Biochemist: The target is a hemerythrin superfamily protein from Nocardioidaceae.

Target sequence: MTATKNVVQMLTDQHRHIEKLFDEVQTTAGEARARAFAELRRMLSVHEAAEEIVTHPNVTRYGGGDVVEARQEEEHEAKELLSSLDGMDTTSPDFETGIARLRGMVTEHARNEEEQEFPLLLAEAGPAELEKMAAALKAAEQIAPTHPHPAVGESAVLNAAVGPLAGLVDKVRDAARSAMH

Starting minibinder: SKEEDKLTAALYRKVIIQLAIYFGIGDPEGAKFAYETTIKKLREIGSKDAKEAIKRIEKLYEELKKEQ

Co-folded model of the target and the binder:
Amino acid sequence: MTATKNVVQMLTDQHRHIEKLFDEVQTTAGEARARAFAELRRMLSVHEAAEEIVTHPNVTRYGGGDVVEARQEEEHEAKELLSSLDGMDTTSPDFETGIARLRGMVTEHARNEEEQEFPLLLAEAGPAELEKMAAALKAAEQIAPTHPHPAVGESAVLNAAVGPLAGLVDKVRDAARSAMH
Amino acid sequence: SKEEDKLTAALYRKVIIQLAIYFGIGDPEGAKFAYETTIKKLREIGSKDAKEAIKRIEKLYEELKKEQ
């Protein structure tokens, strides 16, 4: 008999998957490394969506705003480093140094979430709320890799996004309804 | 500024997704929290784009509430 996985276990599994992807990047070379790094980037984006859409809002609701702020600073620093790696040749010594540093930052961040954010979710959320968080997480996972940020700047950027946005809302809502089943 | 515009776009996209998710799973309280939090942040930015984003978010929020 196997217990149903809750949202905290789902988030923890994302952390372990990201760890395995770092292993793959650091133990492969050439095309295999480039593919592993692309997948690592994708999973980091998926996990960021989970943090922003599910984890952080609920921890804040339960009184952990200072814990969330600390995690968001960590996320900002990691994103800056990841951005600097995106343009690098994955075979270069600079990439190898940068990926090792990024792994250290992401690993510590994941540990802080597991020690400081996830316990608040478990302590404060009832079973129905945990189920809703798990559904929201599943929905966020389905949409995060396919929805890039709109271009920044002028009002025309917001207007250009309205048409695609209407379709996005319907698609995301349908995914969320499916995740409830 | 360019930094303010980047933040506005990120907040706008994030809340649209949050509203769609939380209403889709039948959690209007989660939607309300995301909505109110985002509106406060956009008001603090106060730029032309942030004010336009607020109007669009308010319209979407009311539309999704009616569909509940």
């Amino acid at each position: 008999m196997t217990a149903t996985k809750n949202v905290v276990q789902m988030l923890t599994d994302q952390h372990r998957h990201i760890e395995k992807l770092f292993d793959e990047v650091q133990t492969t070379a050439g095309e295999a490394r480039a593919r592993a790094f692309a997948e690592l980037r994708r999973m980091l984006s998926v996990h960021e969506a989970a943090e922003e859409i599910v984890t952080h809002p609920n921890v804040t609701r339960y009184g952990g705003g200072d814990v969330v702020e600390a995690r968001q600073e960590e996320e900002h620093e990691a994103k800056e480093l990841l951005s600097s790696l995106d343009g690098m040749d994955t075979t270069s010594p600079d990439f190898e140094t940068g990926i090792a540093r990024l792994r250290g930052m992401v690993t510590e961040h994941a540990r802080n979430e597991e020690e400081q954010e996830f316990p608040l979710l478990l302590a404060e959320a009832g079973p129905a709320e945990l189920e809703k968080m798990a559904a929201a997480l599943k929905a966020a996972e389905q949409i995060a890799p396919t929805h890039p940020h709109p271009a920044v700047g002028e009002s025309a950027v917001l207007n250009a996004a309205v048409g695609p946005l209407a379709g996005l809302v319907d698609k995301v809502r349908d995914a969320a309804r499916s995740a409830m089943h | 500024s360019k930094e303010e515009d980047k933040l506005t776009a990120a907040l706008y996209r994030k809340v649209i997704i949050q509203l769609a998710i939380y209403f889709g799973i039948g959690d209007p309280e989660g939607a309300k929290f995301a909505y109110e939090t985002t509106i406060k942040k956009l008001r603090e930015i106060g730029s032309k784009d942030a004010k336009e984003a607020i109007k669009r978010i308010e319209k979407l929020y009311e539309e999704l509430k009616k569909e509940q």

Structural biologist: Every structure and binding outcome here is predicted rather than measured.

Biochemist: What does A10->I do in the binder's first helix?

Structural biologist: Predicted binding is essentially unchanged, so the starting design remains the incumbent. Isoleucine reaches target V152, where alanine has no stable contact, but binder Y12 and D49 lose target L158, perhaps cancelling the gain.

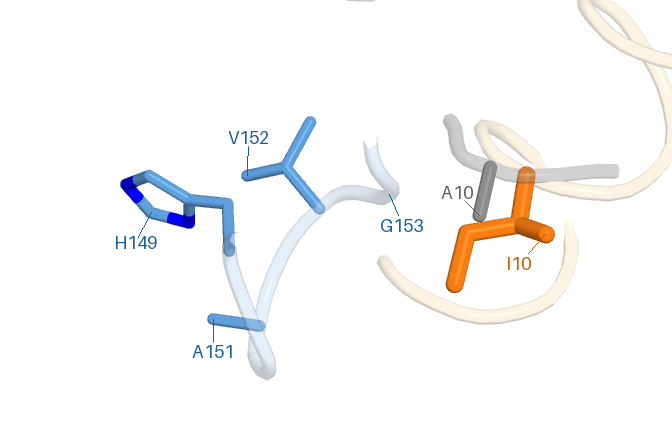
A10->I near target H149 and V152, with the old side chain gray, the new one orange and target residues blue. Here and below, any dashes link polar atoms that lie close in one sampled model; the discussion ignores those that don't recur across predictions.

Biochemist: And D27->L, in the loop after that helix?

Structural biologist: It is predicted to strengthen binding and becomes the incumbent. Aspartate lies against target K132, whereas leucine rests against target E129. Removing a negative charge near that glutamate may help, and leucine can cover the nonpolar stems of charged side chains.

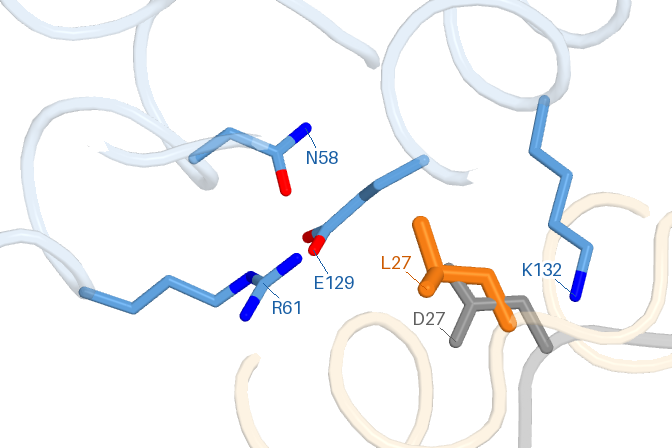
D27->L near target E129 and K132.

Biochemist: What about K14->R with I17->V, both in helix 1?

Structural biologist: The score is about level, so neither is kept. Arginine only grazes target E52, which lysine lies against, while valine sits more firmly on target I143 than isoleucine does. These small changes may offset each other.

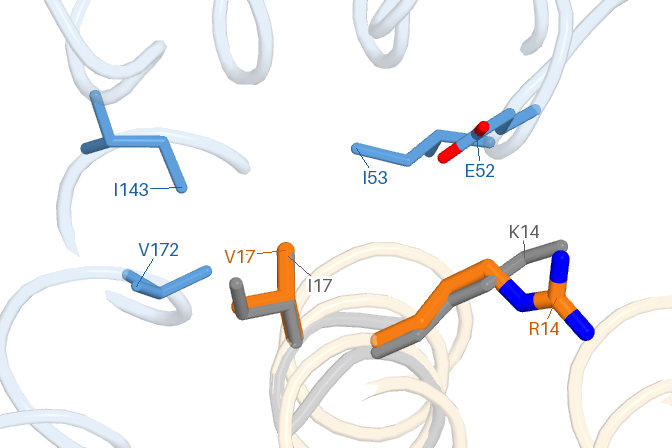
K14->R and I17->V near target E52, I53 and I143.

Biochemist: How does L64->R fare in helix 3?

Structural biologist: It is expected to hurt and is dropped. Leucine meets target V169 and R173. Arginine reaches target L165 but brings its positive charge close to R173, so repulsion is a plausible cause.

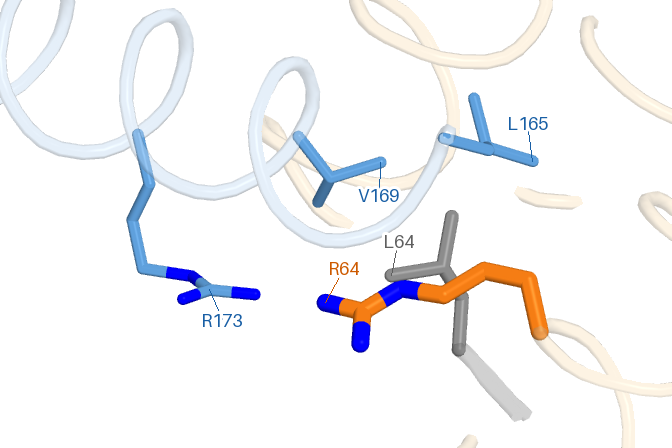
L64->R near target L165, V169 and R173.

Biochemist: Suppose we combine Y12->D in helix 1 with E67->M in helix 3?

Structural biologist: This mutant is predicted to bind more weakly. Tyrosine's contact with target A161 disappears, and methionine trades a salt bridge to target R173 for contact with target A166. The binder also shifts. Either the lost ring or the lost charge could be responsible.

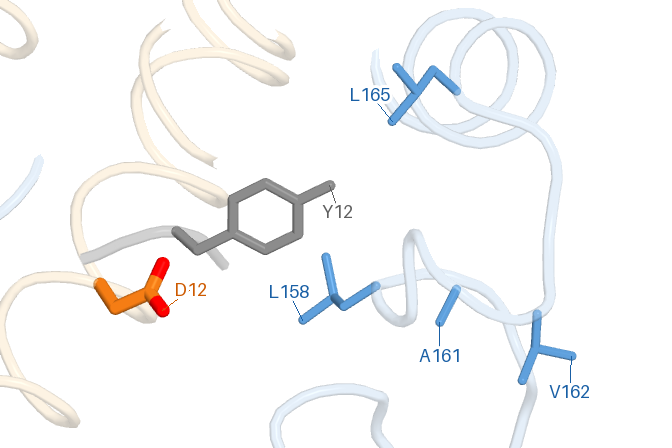
Y12->D near target L158, A161 and L165.

Biochemist: And Q18->K with I21->F, in helix 1?

Structural biologist: The predicted effect is strongly negative. Lysine forms a salt bridge with target E52, replacing glutamine's hydrogen bond to that residue's backbone. Phenylalanine keeps isoleucine's contacts with target A136, A139, A140 and V172 and adds I53 and I143. However, the binder moves, and its I25 loses target A176 and M180. The ring may be too bulky, though the lysine could also contribute.

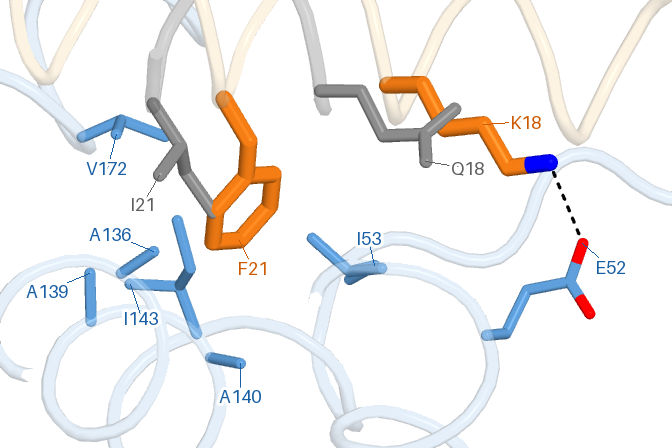
Q18->K and I21->F near target E52, I53, A136 and A140.

Biochemist: What happens with K6->M, early in helix 1?

Structural biologist: Predicted binding hardly moves, and lysine stays. Neither side chain holds a lasting target contact, so the added hydrophobicity probably has nothing to cover.

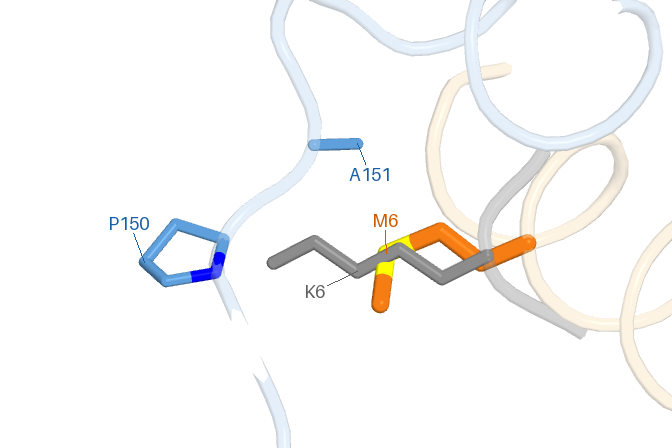
K6->M near target P150 and A151.

Biochemist: How about I21->V in helix 1 with R56->Y in helix 3?

Structural biologist: The pair is inferior by the score. Valine touches target I53 and A136 but gives up A139, A140 and V172. Tyrosine loses arginine's hydrogen bond to the backbone of target L158. Both losses could matter.

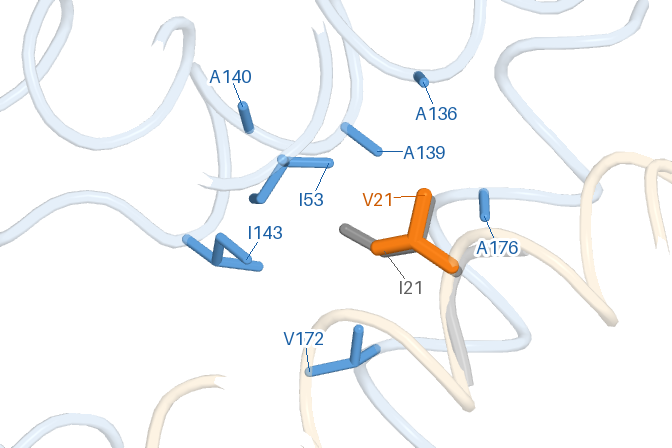
I21->V near target I53, A136, A139, A140 and V172.

Biochemist: What do I16->T and I25->V do in helix 1?

Structural biologist: Together they are expected to help, and both enter the incumbent. Threonine, like isoleucine, only brushes target V169. Valine retains isoleucine's contacts with target K132, A135, A136, A176 and M180. The contacts don't explain the gain, and neither mutation can be credited alone.

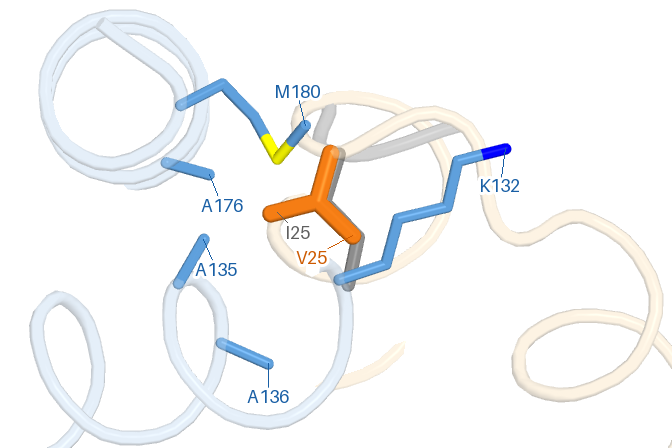
I25->V near target K132, A135, A136, A176 and M180.

Biochemist: And A9->K, in the same helix?

Structural biologist: The predicted effect is neutral, so alanine stays. Lysine loses alanine's contact with target V157, while binder K14 picks up target L158 and binder I21 picks up target I53, possibly compensating.

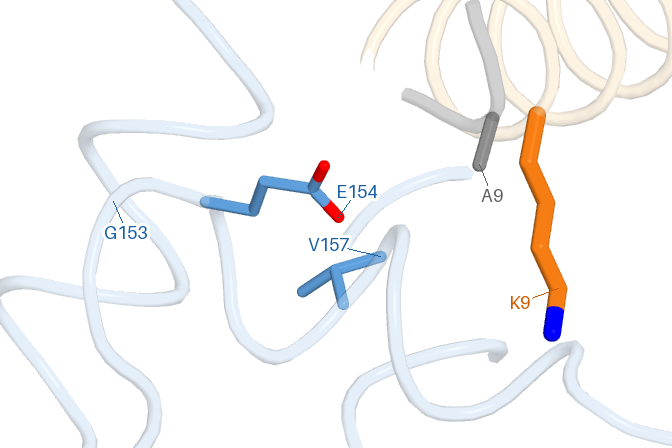
A9->K near target E154 and V157.

Biochemist: What of Y12->F in helix 1 with L27->Q in the loop?

Structural biologist: They are predicted to weaken binding greatly. The ring moves from target L158 to V157. Glutamine hydrogen-bonds to target E129, where leucine lies against both E129 and K132. Binder R13 gains hydrogen bonds, but binder A20 and I21 lose target V172. New polar contacts apparently cannot replace that nonpolar fit, whichever mutation disturbs it.

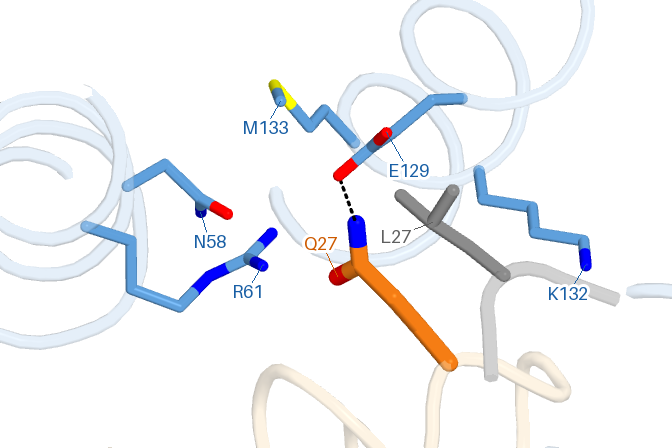
L27->Q near target E129, K132 and M133.

Biochemist: Back in helix 1, what does A9->R do?

Structural biologist: It ties roughly with the incumbent by the score and isn't kept. Like lysine, arginine loses target V157 and finds no stable partner, suggesting that this contact is dispensable.

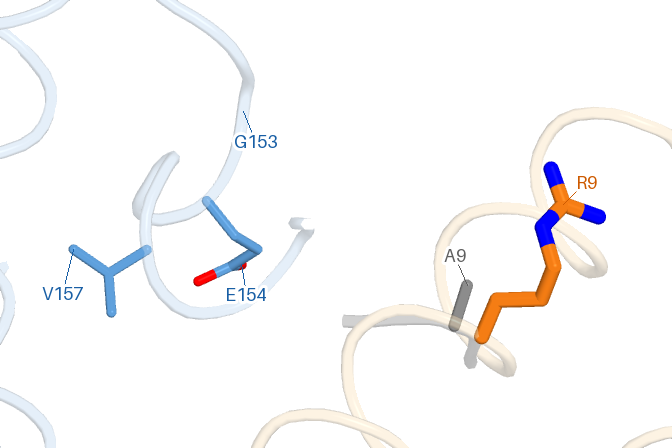
A9->R near target E154 and V157.

Biochemist: And F33->E in helix 2 with L64->R in helix 3?

Structural biologist: This mutant is predicted to bind far more weakly. Phenylalanine spans target P57, T60 and R61, while glutamate retains only P57. Position 64 moves from target R173 to V169, and the binder shifts, pulling its A20 off target V169, V172 and R173. L64->R is already unfavorable alone in an earlier incumbent, and losing the ring probably adds to the damage.

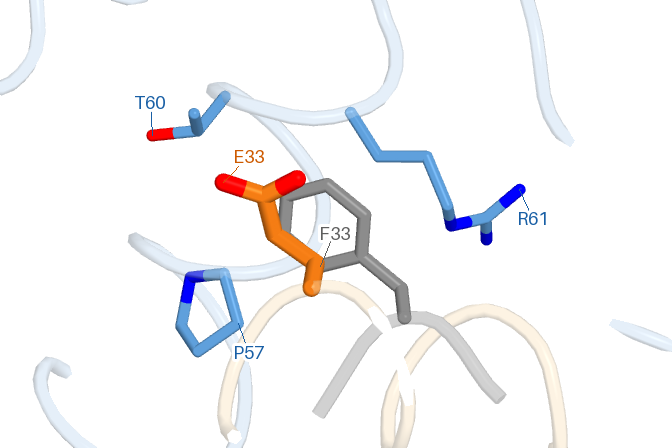
F33->E near target P57, T60 and R61.

Biochemist: What about L27->D in the loop with D49->K in helix 3?

Structural biologist: The pair is far inferior by the score. Aspartate keeps target K132 but loses E129, and lysine gives up the contact with target L158. Binder A20 again leaves target V169, V172 and R173. Reversing the favorable D27->L probably costs something, but the lysine's share is unknown.

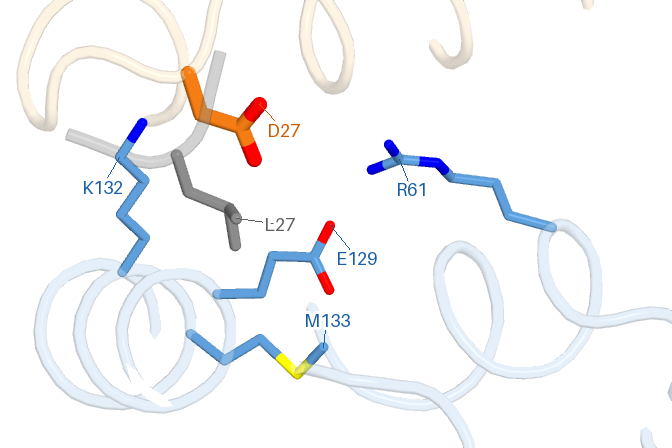
L27->D near target E129 and K132.

Biochemist: How do G24->E in helix 1 and G30->A in helix 2 fare?

Structural biologist: The predicted effect is positive, and both join the incumbent. Glycine at 24 scarcely reaches the target, whereas glutamate forms salt bridges with target R173 and R177 and lies against A176. Alanine at 30, like glycine, only skims target R61, though it may steady the helix. Charge pairing is an attractive explanation, but neither mutation appears alone.

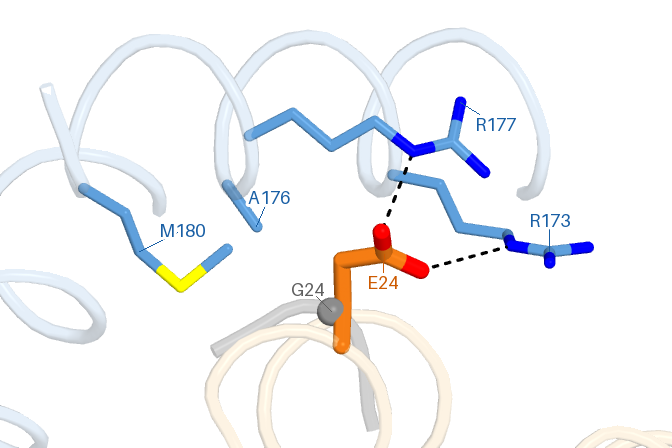
G24->E near target R173, A176 and R177.

Biochemist: And R13->L in helix 1?

Structural biologist: It makes no clear difference to predicted binding, so arginine stays. Leucine exchanges contact with target L168 for target P150, apparently an even trade.

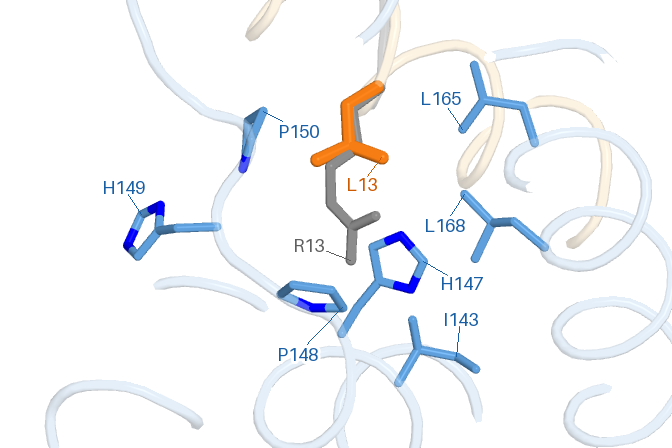
R13->L near target P150 and L168.

Biochemist: What about Y22->I in helix 1 with E67->Y in helix 3?

Structural biologist: They are expected to hurt badly. Binder Y22 rests on target A136 and hydrogen-bonds to target N58 and the I53 backbone. Isoleucine lacks the hydroxyl and merely grazes I53. At 67, tyrosine loses the salt bridge to target R173. Both mutations remove polar anchors, so either could drive the decline.

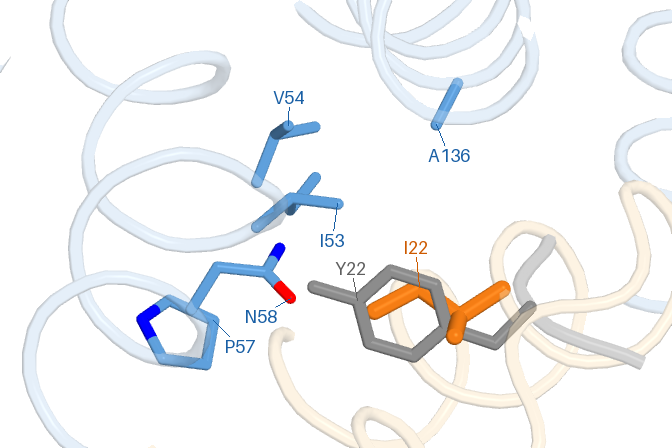
Y22->I near target I53, N58 and A136.

Biochemist: Which design comes out best overall?

Structural biologist: The one carrying I16->T, G24->E, I25->V, D27->L and G30->A. It is far superior to the start by the score, with a confidently predicted interface.

Its sequence is: SKEEDKLTAALYRKVTIQLAIYFEVGLPEAAKFAYETTIKKLREIGSKDAKEAIKRIEKLYEELKKEQ

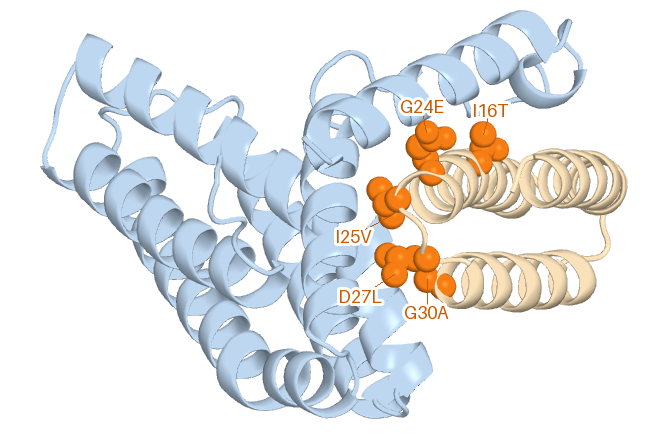
The final complex, with the target pale blue, the binder pale orange and side chains that differ from the start as orange spheres.

Biochemist: So what does this target want from a binder?

Structural biologist: The predictions favor a nonpolar face on helix 1, with binder I17, A20, I21 and V25 covering the target surface around I53, A136, I143, V172 and M180. Isoleucine seems the right size at 21, although its larger and smaller replacements each come with another mutation. Leucine is preferred over aspartate at 27, beside target E129 and K132. The best design also keeps aromatic rings at 12, against target L158 and L165, and at 33, against target T60 and R61.

Around that core, the predictions favor glutamates at binder 24 and 67, facing the target's R173 and R177 patch, and hydrogen bonds from binder Q18, Y22 and R56 to the target backbone. Most of this evidence comes from paired mutations. Binder positions 6, 9, 10 and 13 tolerate the substitutions tried. The changes to avoid are arginine at 64, near target R173, and those that gain a local contact while pulling binder A20 away from target V172.